Researcher: The target is the DUF7673 domain-containing protein from Marinobacter, and the binder is a nanobody.
Target sequence: MAARLAAQRMFIETELPVIRQRGQAALFRLLPVALSDTGQSSVVARFLLGLYNGKRFPMDMTELRRLDRALLVDCLAVLEMDHQPEMEIHLYVENGGTLFEELADRFQ
Starting nanobody: DVQLVESGGGLVQAGGSLRVSCAASGRTYLINALGWFRQAPGKEREFVAAITTVYKDTYYADSVKGRFTISRDSAKNTVYLQMNSLKPEDTAVYYCAAIVLKPDVDFSDESEYDYWGQGTQVTVSS

Here is the predicted structure of the unmutated complex.
Amino acid sequence: MAARLAAQRMFIETELPVIRQRGQAALFRLLPVALSDTGQSSVVARFLLGLYNGKRFPMDMTELRRLDRALLVDCLAVLEMDHQPEMEIHLYVENGGTLFEELADRFQ
Amino acid sequence: DVQLVESGGGLVQAGGSLRVSCAASGRTYLINALGWFRQAPGKEREFVAAITTVYKDTYYADSVKGRFTISRDSAKNTVYLQMNSLKPEDTAVYYCAAIVLKPDVDFSDESEYDYWGQGTQVTVSS
Repeated sequence: MAARLAAQRMFIETELPVIRQRGQAALFRLLPVALSDTGQSSVVARFLLGLYNGKRFPMDMTELRRLDRALLVDCLAVLEMDHQPEMEIHLYVENGGTLFEELADRFQ
Repeated sequence: DVQLVESGGGLVQAGGSLRVSCAASGRTYLINALGWFRQAPGKEREFVAAITTVYKDTYYADSVKGRFTISRDSAKNTVYLQMNSLKPEDTAVYYCAAIVLKPDVDFSDESEYDYWGQGTQVTVSS
């Protein structure tokens, strides 16, 4: 019990802030890709939409095989951040609901 | 496509105060940060201040720290620069600029900024 509480406190104090910083940076790299018109844009958009609303936007995880490694690493960083989120994924952007609904209109 | 419109420039006495405003319109959800730059005649455009949209972190050039305050009214999509203790060397055209969705930004680097306003003249008389 005491060892688990100490490990949990160390994770919260040292690792979680780093995970959140990396995830936010990755999200800000992914969003311009999702908004662009490249062959990887649709995969990134569907990944982010899946985090936004998984019922409306189910994700075929094998689509991630189509991403360049750098984009895949960014998706994994966002996913790790979203595992213990501060807020919903769209709230990292001011008026992010509007942005994500634009993505939805584009990639339905 | 984001549009930025500055206002509030004018003539002010040294030691005085002035507030300039920048209204953002269009696809404002693209904006991650807003900043102010200024350009005096014959000089390079220089960074003044910036503010981020979600976390509202602020950044200032050393030459304006303690005198200028950047703030934002998200409901109006407007950023303000309150300029106090003005000096003649603050005379310049002040430009509003916006950074869209990108990480690891150097807020003092004008090449980071994707959208620019037309500028508003601030003149500080001695």
How does the starting design sit?

Modeller: It lies across a surface built from target helices and the loop around V93. In CDR1, R27 pairs with the target's E102, Y29 rests on N95, T98 and L99 and hydrogen-bonds to E102, and N32 meets F28. In CDR2, T53 and V54 cover the target's E94 and V93, while Y55 touches M87 and hydrogen-bonds to Q24 and E86. R72, in the framework, forms a salt bridge with E94. In CDR3, L101 reaches the target's F28, L31 and V93, and P103 sits against A25, F28 and R29. Numbering simply runs along each chain. These structures are computed, and every change in binding discussed here is predicted, not measured.

Researcher: Start with T28I/N32G/Y55W, two substitutions in CDR1 and one in CDR2. Is binding to the target preserved in this variant?

Modeller: No, it's predicted to be reduced, so the starting design remains the running best. T28 only grazes the target's N95, but N32 covers F28, and Y55 contacts M87 and hydrogen-bonds to Q24 and E86. The model places none of the three new side chains reliably. Glycine has no side chain to cover F28, which may contribute, but the three effects can't be separated.

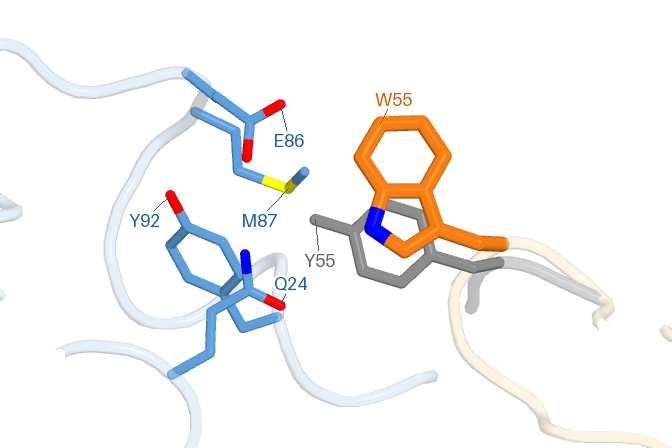
Y55W laid onto the earlier design's pose, with the old side chain gray, the new one orange and the target's Q24, E86, M87 and Y92 blue. These views use one predicted model apiece and draw its polar contacts as dashes; the text follows the consensus of the predictions, so the two can differ.

Researcher: Hypothetically, would T53V, in CDR2, make this binder worse at binding the target or better?

Modeller: Worse, by prediction, and the running best stands. T53 rests against the target's E94, and the model finds no dependable position for V53. Valine is close to threonine in size but lacks its hydroxyl, so a likely reason is that a greasy group suits the neighbourhood of a charged glutamate less well.

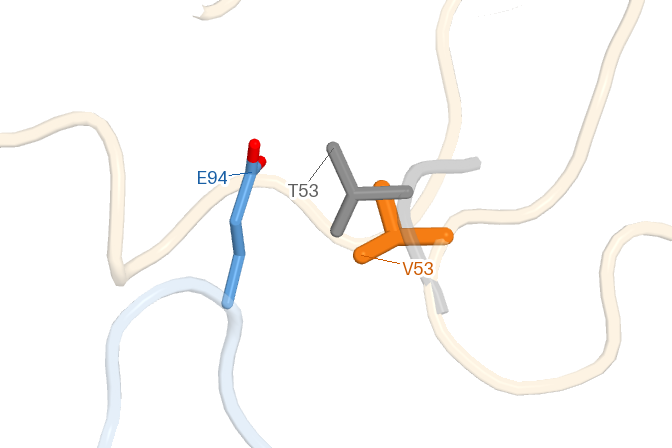
T53V beside the target's E94.

Researcher: Is Y55S, also in CDR2, likely to make the binder stickier toward the target?

Modeller: No, likely less sticky, and the starting design is kept. Y55 lies on the target's M87 and hydrogen-bonds to Q24 and E86. S55 has no trustworthy placement. Serine keeps a hydroxyl but loses the ring, so it is probably too small to cover M87.

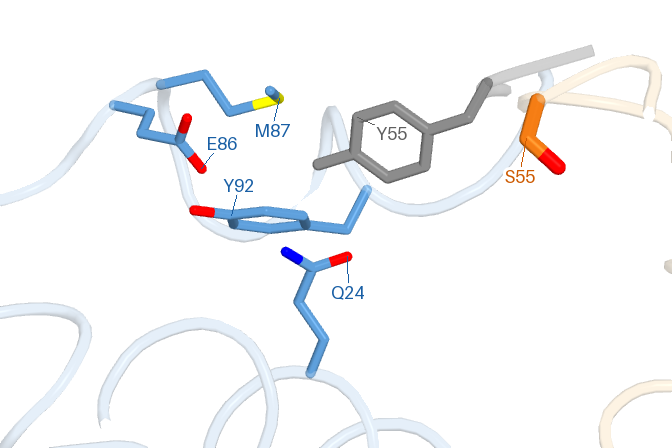
Y55S near the target's Q24, E86, M87 and Y92.

Researcher: Say we engineered K56E into the binder, one position further along CDR2. Gain, loss, or no real change in binding?

Modeller: A predicted loss, so nothing is carried forward. K56 has no lasting contact with the target, and E56 isn't placed reliably. The substitution reverses the side chain's charge, but the contacts don't show why that costs binding.

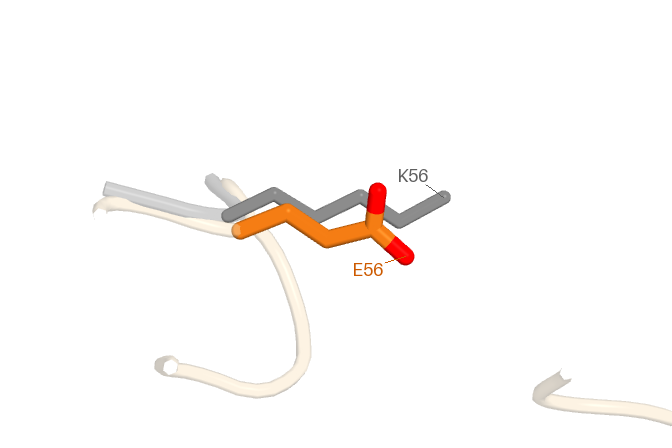
K56E, with no target residue close enough to be drawn.

Researcher: Now Y55W/K56E/D106I, two substitutions in CDR2 and one in CDR3. Is the combination tolerated without loss of affinity?

Modeller: Yes, and predicted affinity even improves, so this triple variant becomes the running best. W55 gives up the tyrosine's hydrogen bonds to the target's Q24 and E86 but still covers M87. Neither position 56 nor position 106 has a steady target contact before or after. K56E on its own is predicted to hurt, so the benefit presumably needs Y55W, D106I or both, but no variant isolates either one.

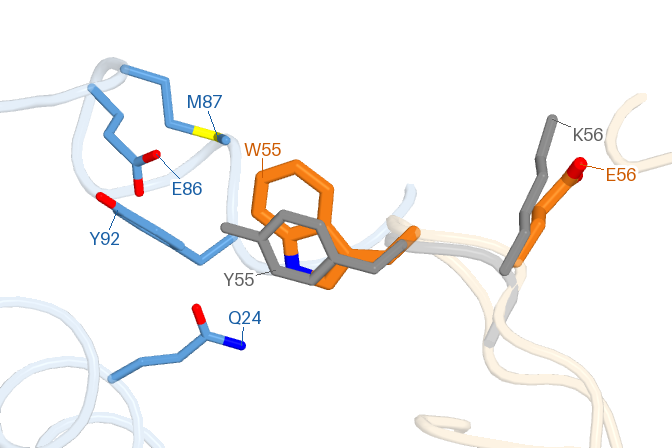
Y55W/K56E near the target's Q24, E86, M87 and Y92.

Researcher: Moving along CDR3, is binding to the target preserved in the L101F/P103L/D104H variant?

Modeller: No, it's predicted to be greatly reduced, and the running best is unchanged. L101 fills a patch formed by the target's F28, L31 and V93, P103 lies on A25, F28 and R29, and D104 just reaches R29. None of the replacements settles into a dependable pose. Altered shape at the greasy patch and a lost acid near R29 could both matter, but the combination can't apportion the damage.

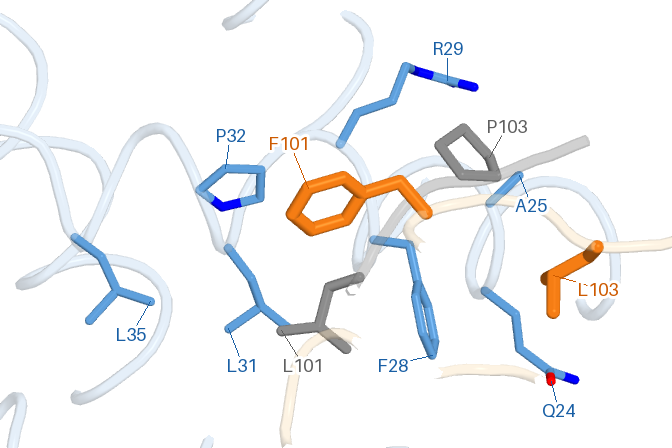
L101F/P103L near the target's Q24, A25, F28, R29, L31, P32 and L35.

Researcher: Take that last position alone. Hypothetically, would D104S make this binder worse at binding the target or better?

Modeller: Much worse, by prediction, so D104 stays. Its contact with the target's R29 is slight, and S104 has no reliable placement. Serine is polar but uncharged, so the likely cost is losing a negative charge close to a positive one.

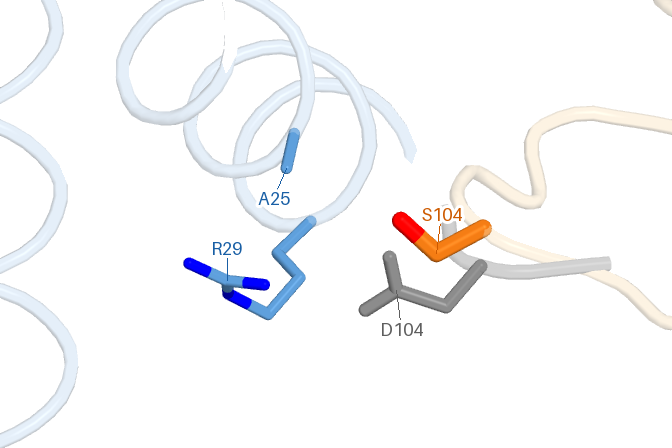
D104S laid onto the earlier design's pose, near the target's A25 and R29.

Researcher: Back in CDR1, is Y29F likely to make the binder stickier toward the target?

Modeller: No, likely far less sticky, and the running best holds. Y29 lies against the target's N95, T98 and L99 and hydrogen-bonds to E102. Phenylalanine keeps the ring and drops only the hydroxyl, so it can't make that hydrogen bond. That is the probable reason, though the model doesn't place F29 with any certainty.

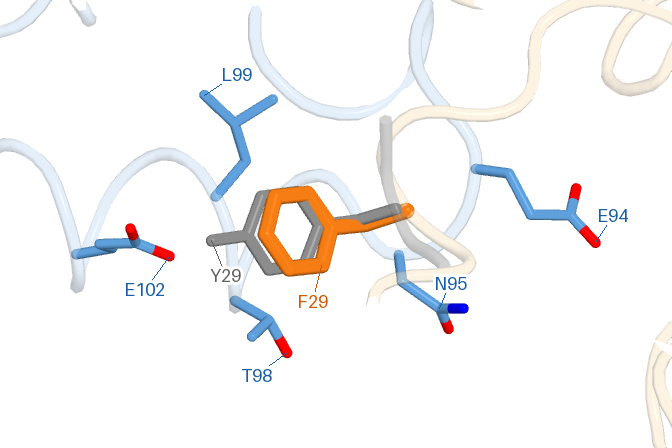
Y29F near the target's E94, N95, T98, L99 and E102.

Researcher: Say we engineered Y29D into the binder instead. Gain, loss, or no real change in binding?

Modeller: A large predicted loss, so tyrosine remains. Its ring covers the target's N95, T98 and L99, and its hydroxyl serves E102. Aspartate offers no ring and brings a negative charge near the target's acidic E94 and E102, where repulsion is likely. D29 has no dependable pose.

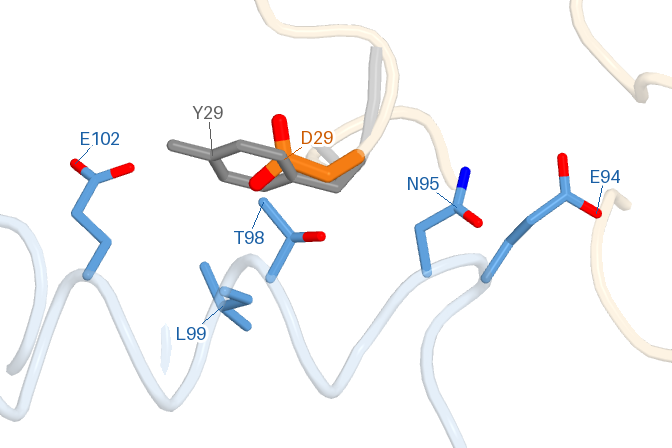
Y29D laid onto the earlier design's pose, near the target's E94, N95, T98, L99 and E102.

Researcher: Is N32L, at the far end of CDR1, tolerated without loss of affinity?

Modeller: Yes, tolerated, with predicted affinity about unchanged, so it isn't adopted. L32 still covers the target's F28, as N32 does. Elsewhere, P103 loses its contact with F28, while R27 no longer sits near the target's R106, a like charge. Those shifts may offset each other.

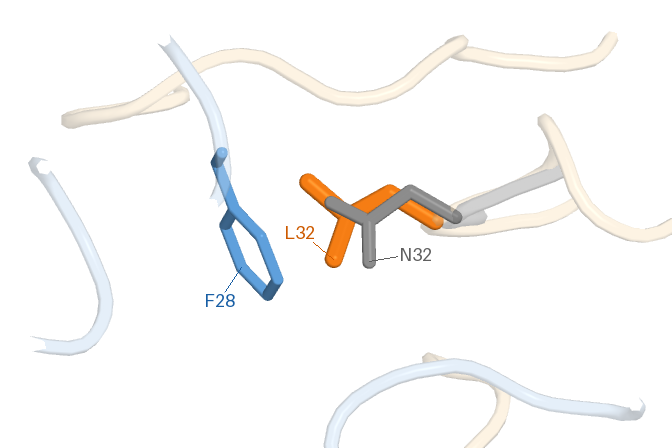
N32L beside the target's F28.

Researcher: And at the same position, is binding to the target preserved in the N32Q variant?

Modeller: Preserved and, by prediction, greatly improved, so N32Q joins the running best. Q32 rests on the target's F28 just as N32 does, and P103 again gives up its contact there, so the listed contacts don't account for the size of the gain. Glutamine is longer than asparagine and, unlike leucine, still polar. That pairing of reach and polarity may be what helps.

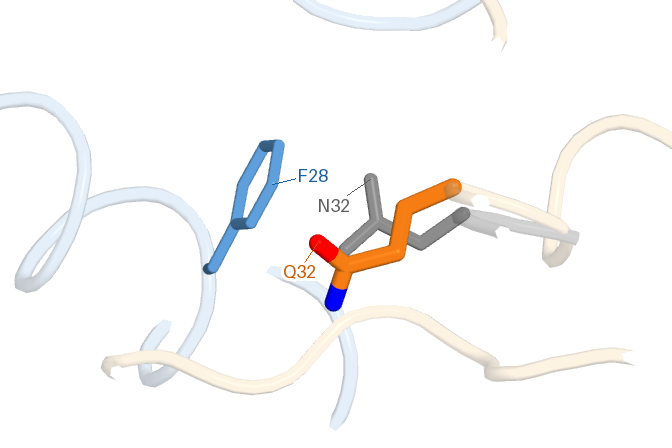
N32Q beside the target's F28.

Researcher: Hypothetically, would Y29M make this binder worse at binding the target or better?

Modeller: Much worse, by prediction, and Y29 is retained. M29 keeps only the contact with the target's L99, losing N95, T98 and the hydrogen bond to E102. Methionine is greasy and flexible but has neither ring nor hydroxyl, which probably explains the loss.

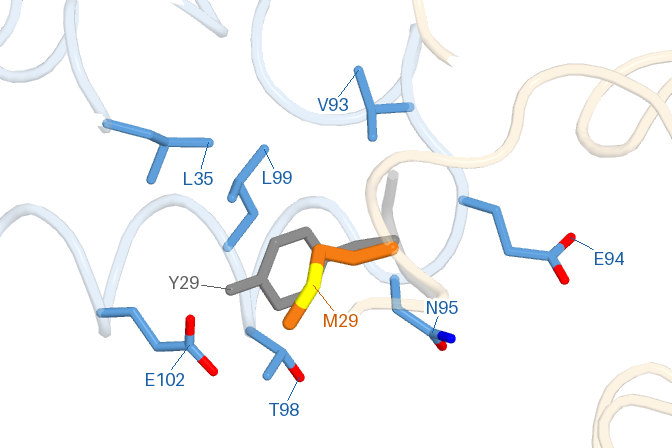
Y29M near the target's L35, V93, E94, N95, T98, L99 and E102.

Researcher: Is D57N, in CDR2, likely to make the binder stickier toward the target?

Modeller: No, likely unchanged, so it isn't carried forward. Neither D57 nor N57 has a lasting target contact. The substitution removes a charge at nearly constant size, and with no partner nearby that charge probably matters little.

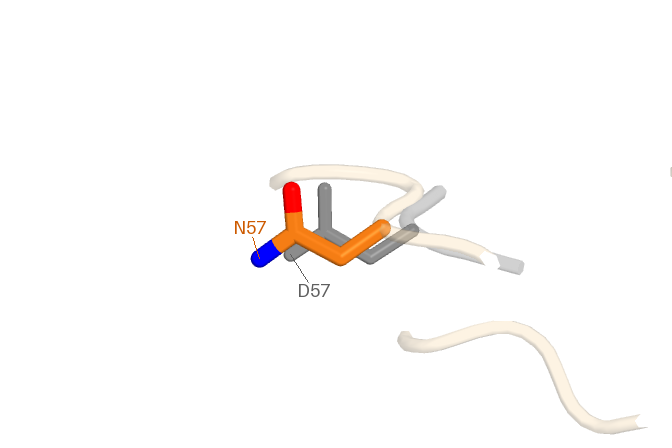
D57N, with no target residue close enough to be drawn.

Researcher: Say we engineered T28V into CDR1. Gain, loss, or no real change in binding?

Modeller: No real change is predicted, and the running best keeps T28. Threonine and valine are similar in size, and each only grazes the target's N95, which fits the flat result.

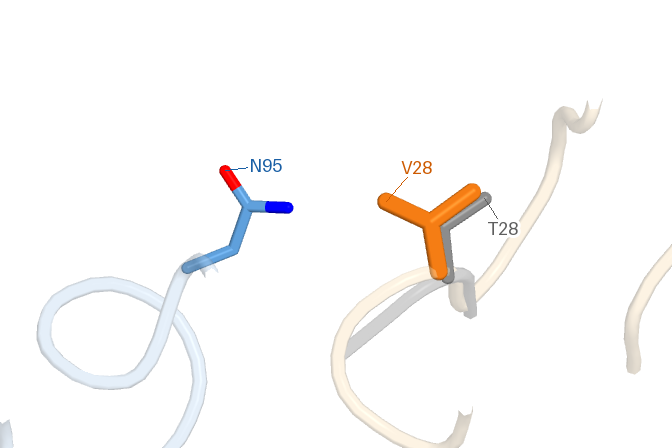
T28V near the target's N95.

Researcher: Is V100G, in CDR3, tolerated without loss of affinity?

Modeller: Yes, and predicted affinity even improves, so V100G is added to the running best. Position 100 has no steady target contact with either residue, and neighbouring L101 loses its contact with the target's V93. The contacts therefore don't explain the gain. Glycine makes a chain more flexible, which might let the loop settle differently, but that is only a possibility.

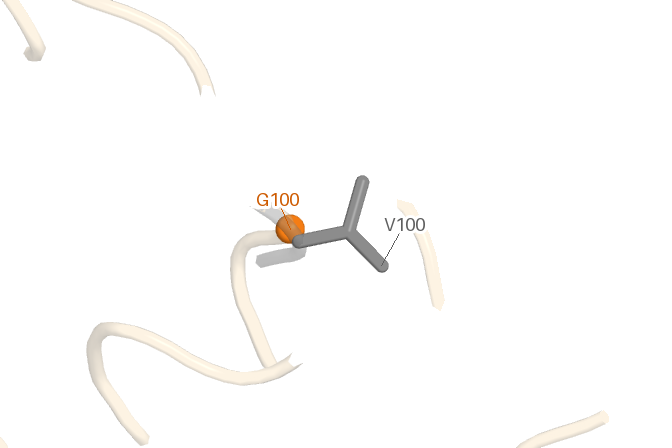
V100G, with no target residue close enough to be drawn.

Researcher: Is binding to the target preserved in the T28S/L30A/Q32N variant, with all three substitutions in CDR1?

Modeller: No, it's predicted to be sharply reduced, so none is adopted. S28 keeps the hydrogen bond that T28 now makes to the target's N95, and N32 still covers F28. A30 loses L30's slight touch on L35, while L101 regains V93. Q32N undoes a substitution that helped by itself, so it is a plausible contributor, but the shares can't be separated.

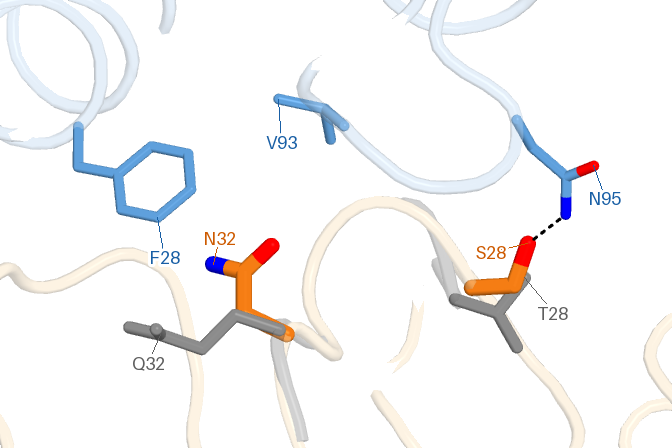
T28S/Q32N near the target's F28, V93 and N95.

Researcher: Hypothetically, would Y29F/L30R/K102R, spanning CDR1 and CDR3, make this binder worse at binding the target or better?

Modeller: Much worse, by prediction, and the running best is untouched. Y29 holds the target's N95, T98, L99 and E102, whereas L30 and K102 only graze L35 and F28. None of the new side chains is placed reliably. Y29F alone is also predicted to be very costly, so losing the hydroxyl probably contributes. What the two arginines add is unknown.

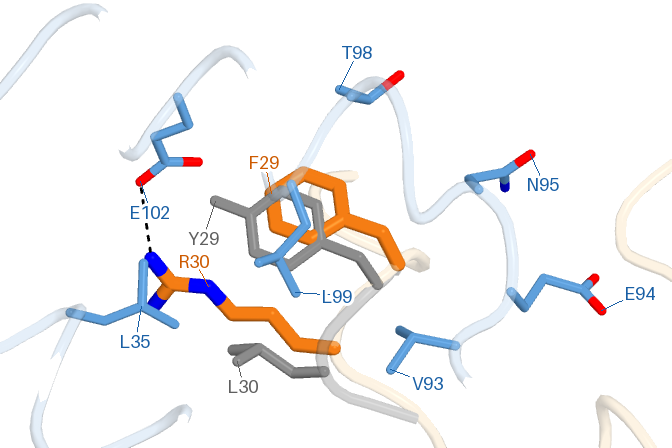
Y29F/L30R near the target's L35, V93, E94, N95, T98, L99 and E102.

Researcher: Is R27I, near the start of CDR1, likely to make the binder stickier toward the target?

Modeller: No, likely less sticky, so R27 stays. In the running best it makes only a marginal contact with the target's L35, and I27 has no steady contact at all. Isoleucine also removes a positive charge near the target's E102, R27's partner in the starting pose, which may be part of the cost.

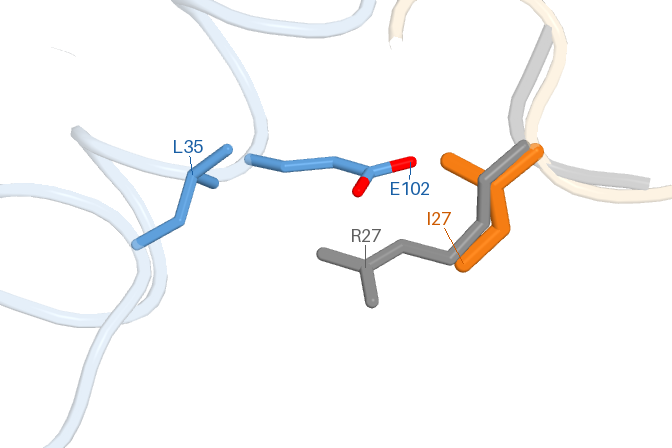
R27I near the target's L35 and E102.

Researcher: Which design is the overall best?

Modeller: The one with N32Q/Y55W/K56E/V100G/D106I, predicted to bind far better than the starting design.
Final nanobody: DVQLVESGGGLVQAGGSLRVSCAASGRTYLIQALGWFRQAPGKEREFVAAITTVWEDTYYADSVKGRFTISRDSAKNTVYLQMNSLKPEDTAVYYCAAIGLKPDVIFSDESEYDYWGQGTQVTVSS

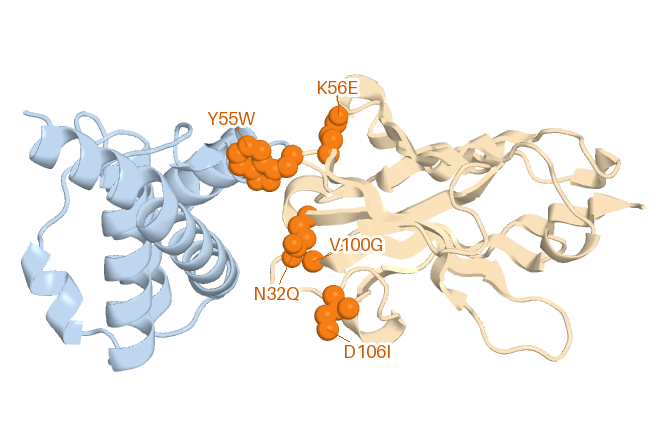
The whole final complex, with the target pale blue, the binder pale orange and the side chains that differ from the start shown as orange spheres.

Researcher: So what does this target want from a binder?

Modeller: The predictions favor a tyrosine at position 29 above all. Its ring covers the target's N95, T98 and L99 while its hydroxyl reaches E102, and phenylalanine, methionine and aspartate all fall far short. At 32, a long polar glutamine over the target's F28 looks best, with leucine only matching asparagine. Position 55 wants a broad aromatic over M87. Serine is too small, and tryptophan does well in one combination but not in another, so its own merit is unsettled.

Keep threonine at 53 beside the target's E94, an acid at 104 near R29, and preferably arginine at 27. R72 also pairs with E94, though no substitution tests it. L101 and P103 fill the greasy patch around F28, and changing them together with D104 is predicted to be very costly, though their separate shares are unknown. Position 28 accepts valine.

Avoid adding negative charge opposite the target's E94 and E102, or trimming side chains that cover its greasy surface. Positions without direct contact still deserve testing: V100G is predicted to help, while K56E hurts alone yet belongs to a combination that helps.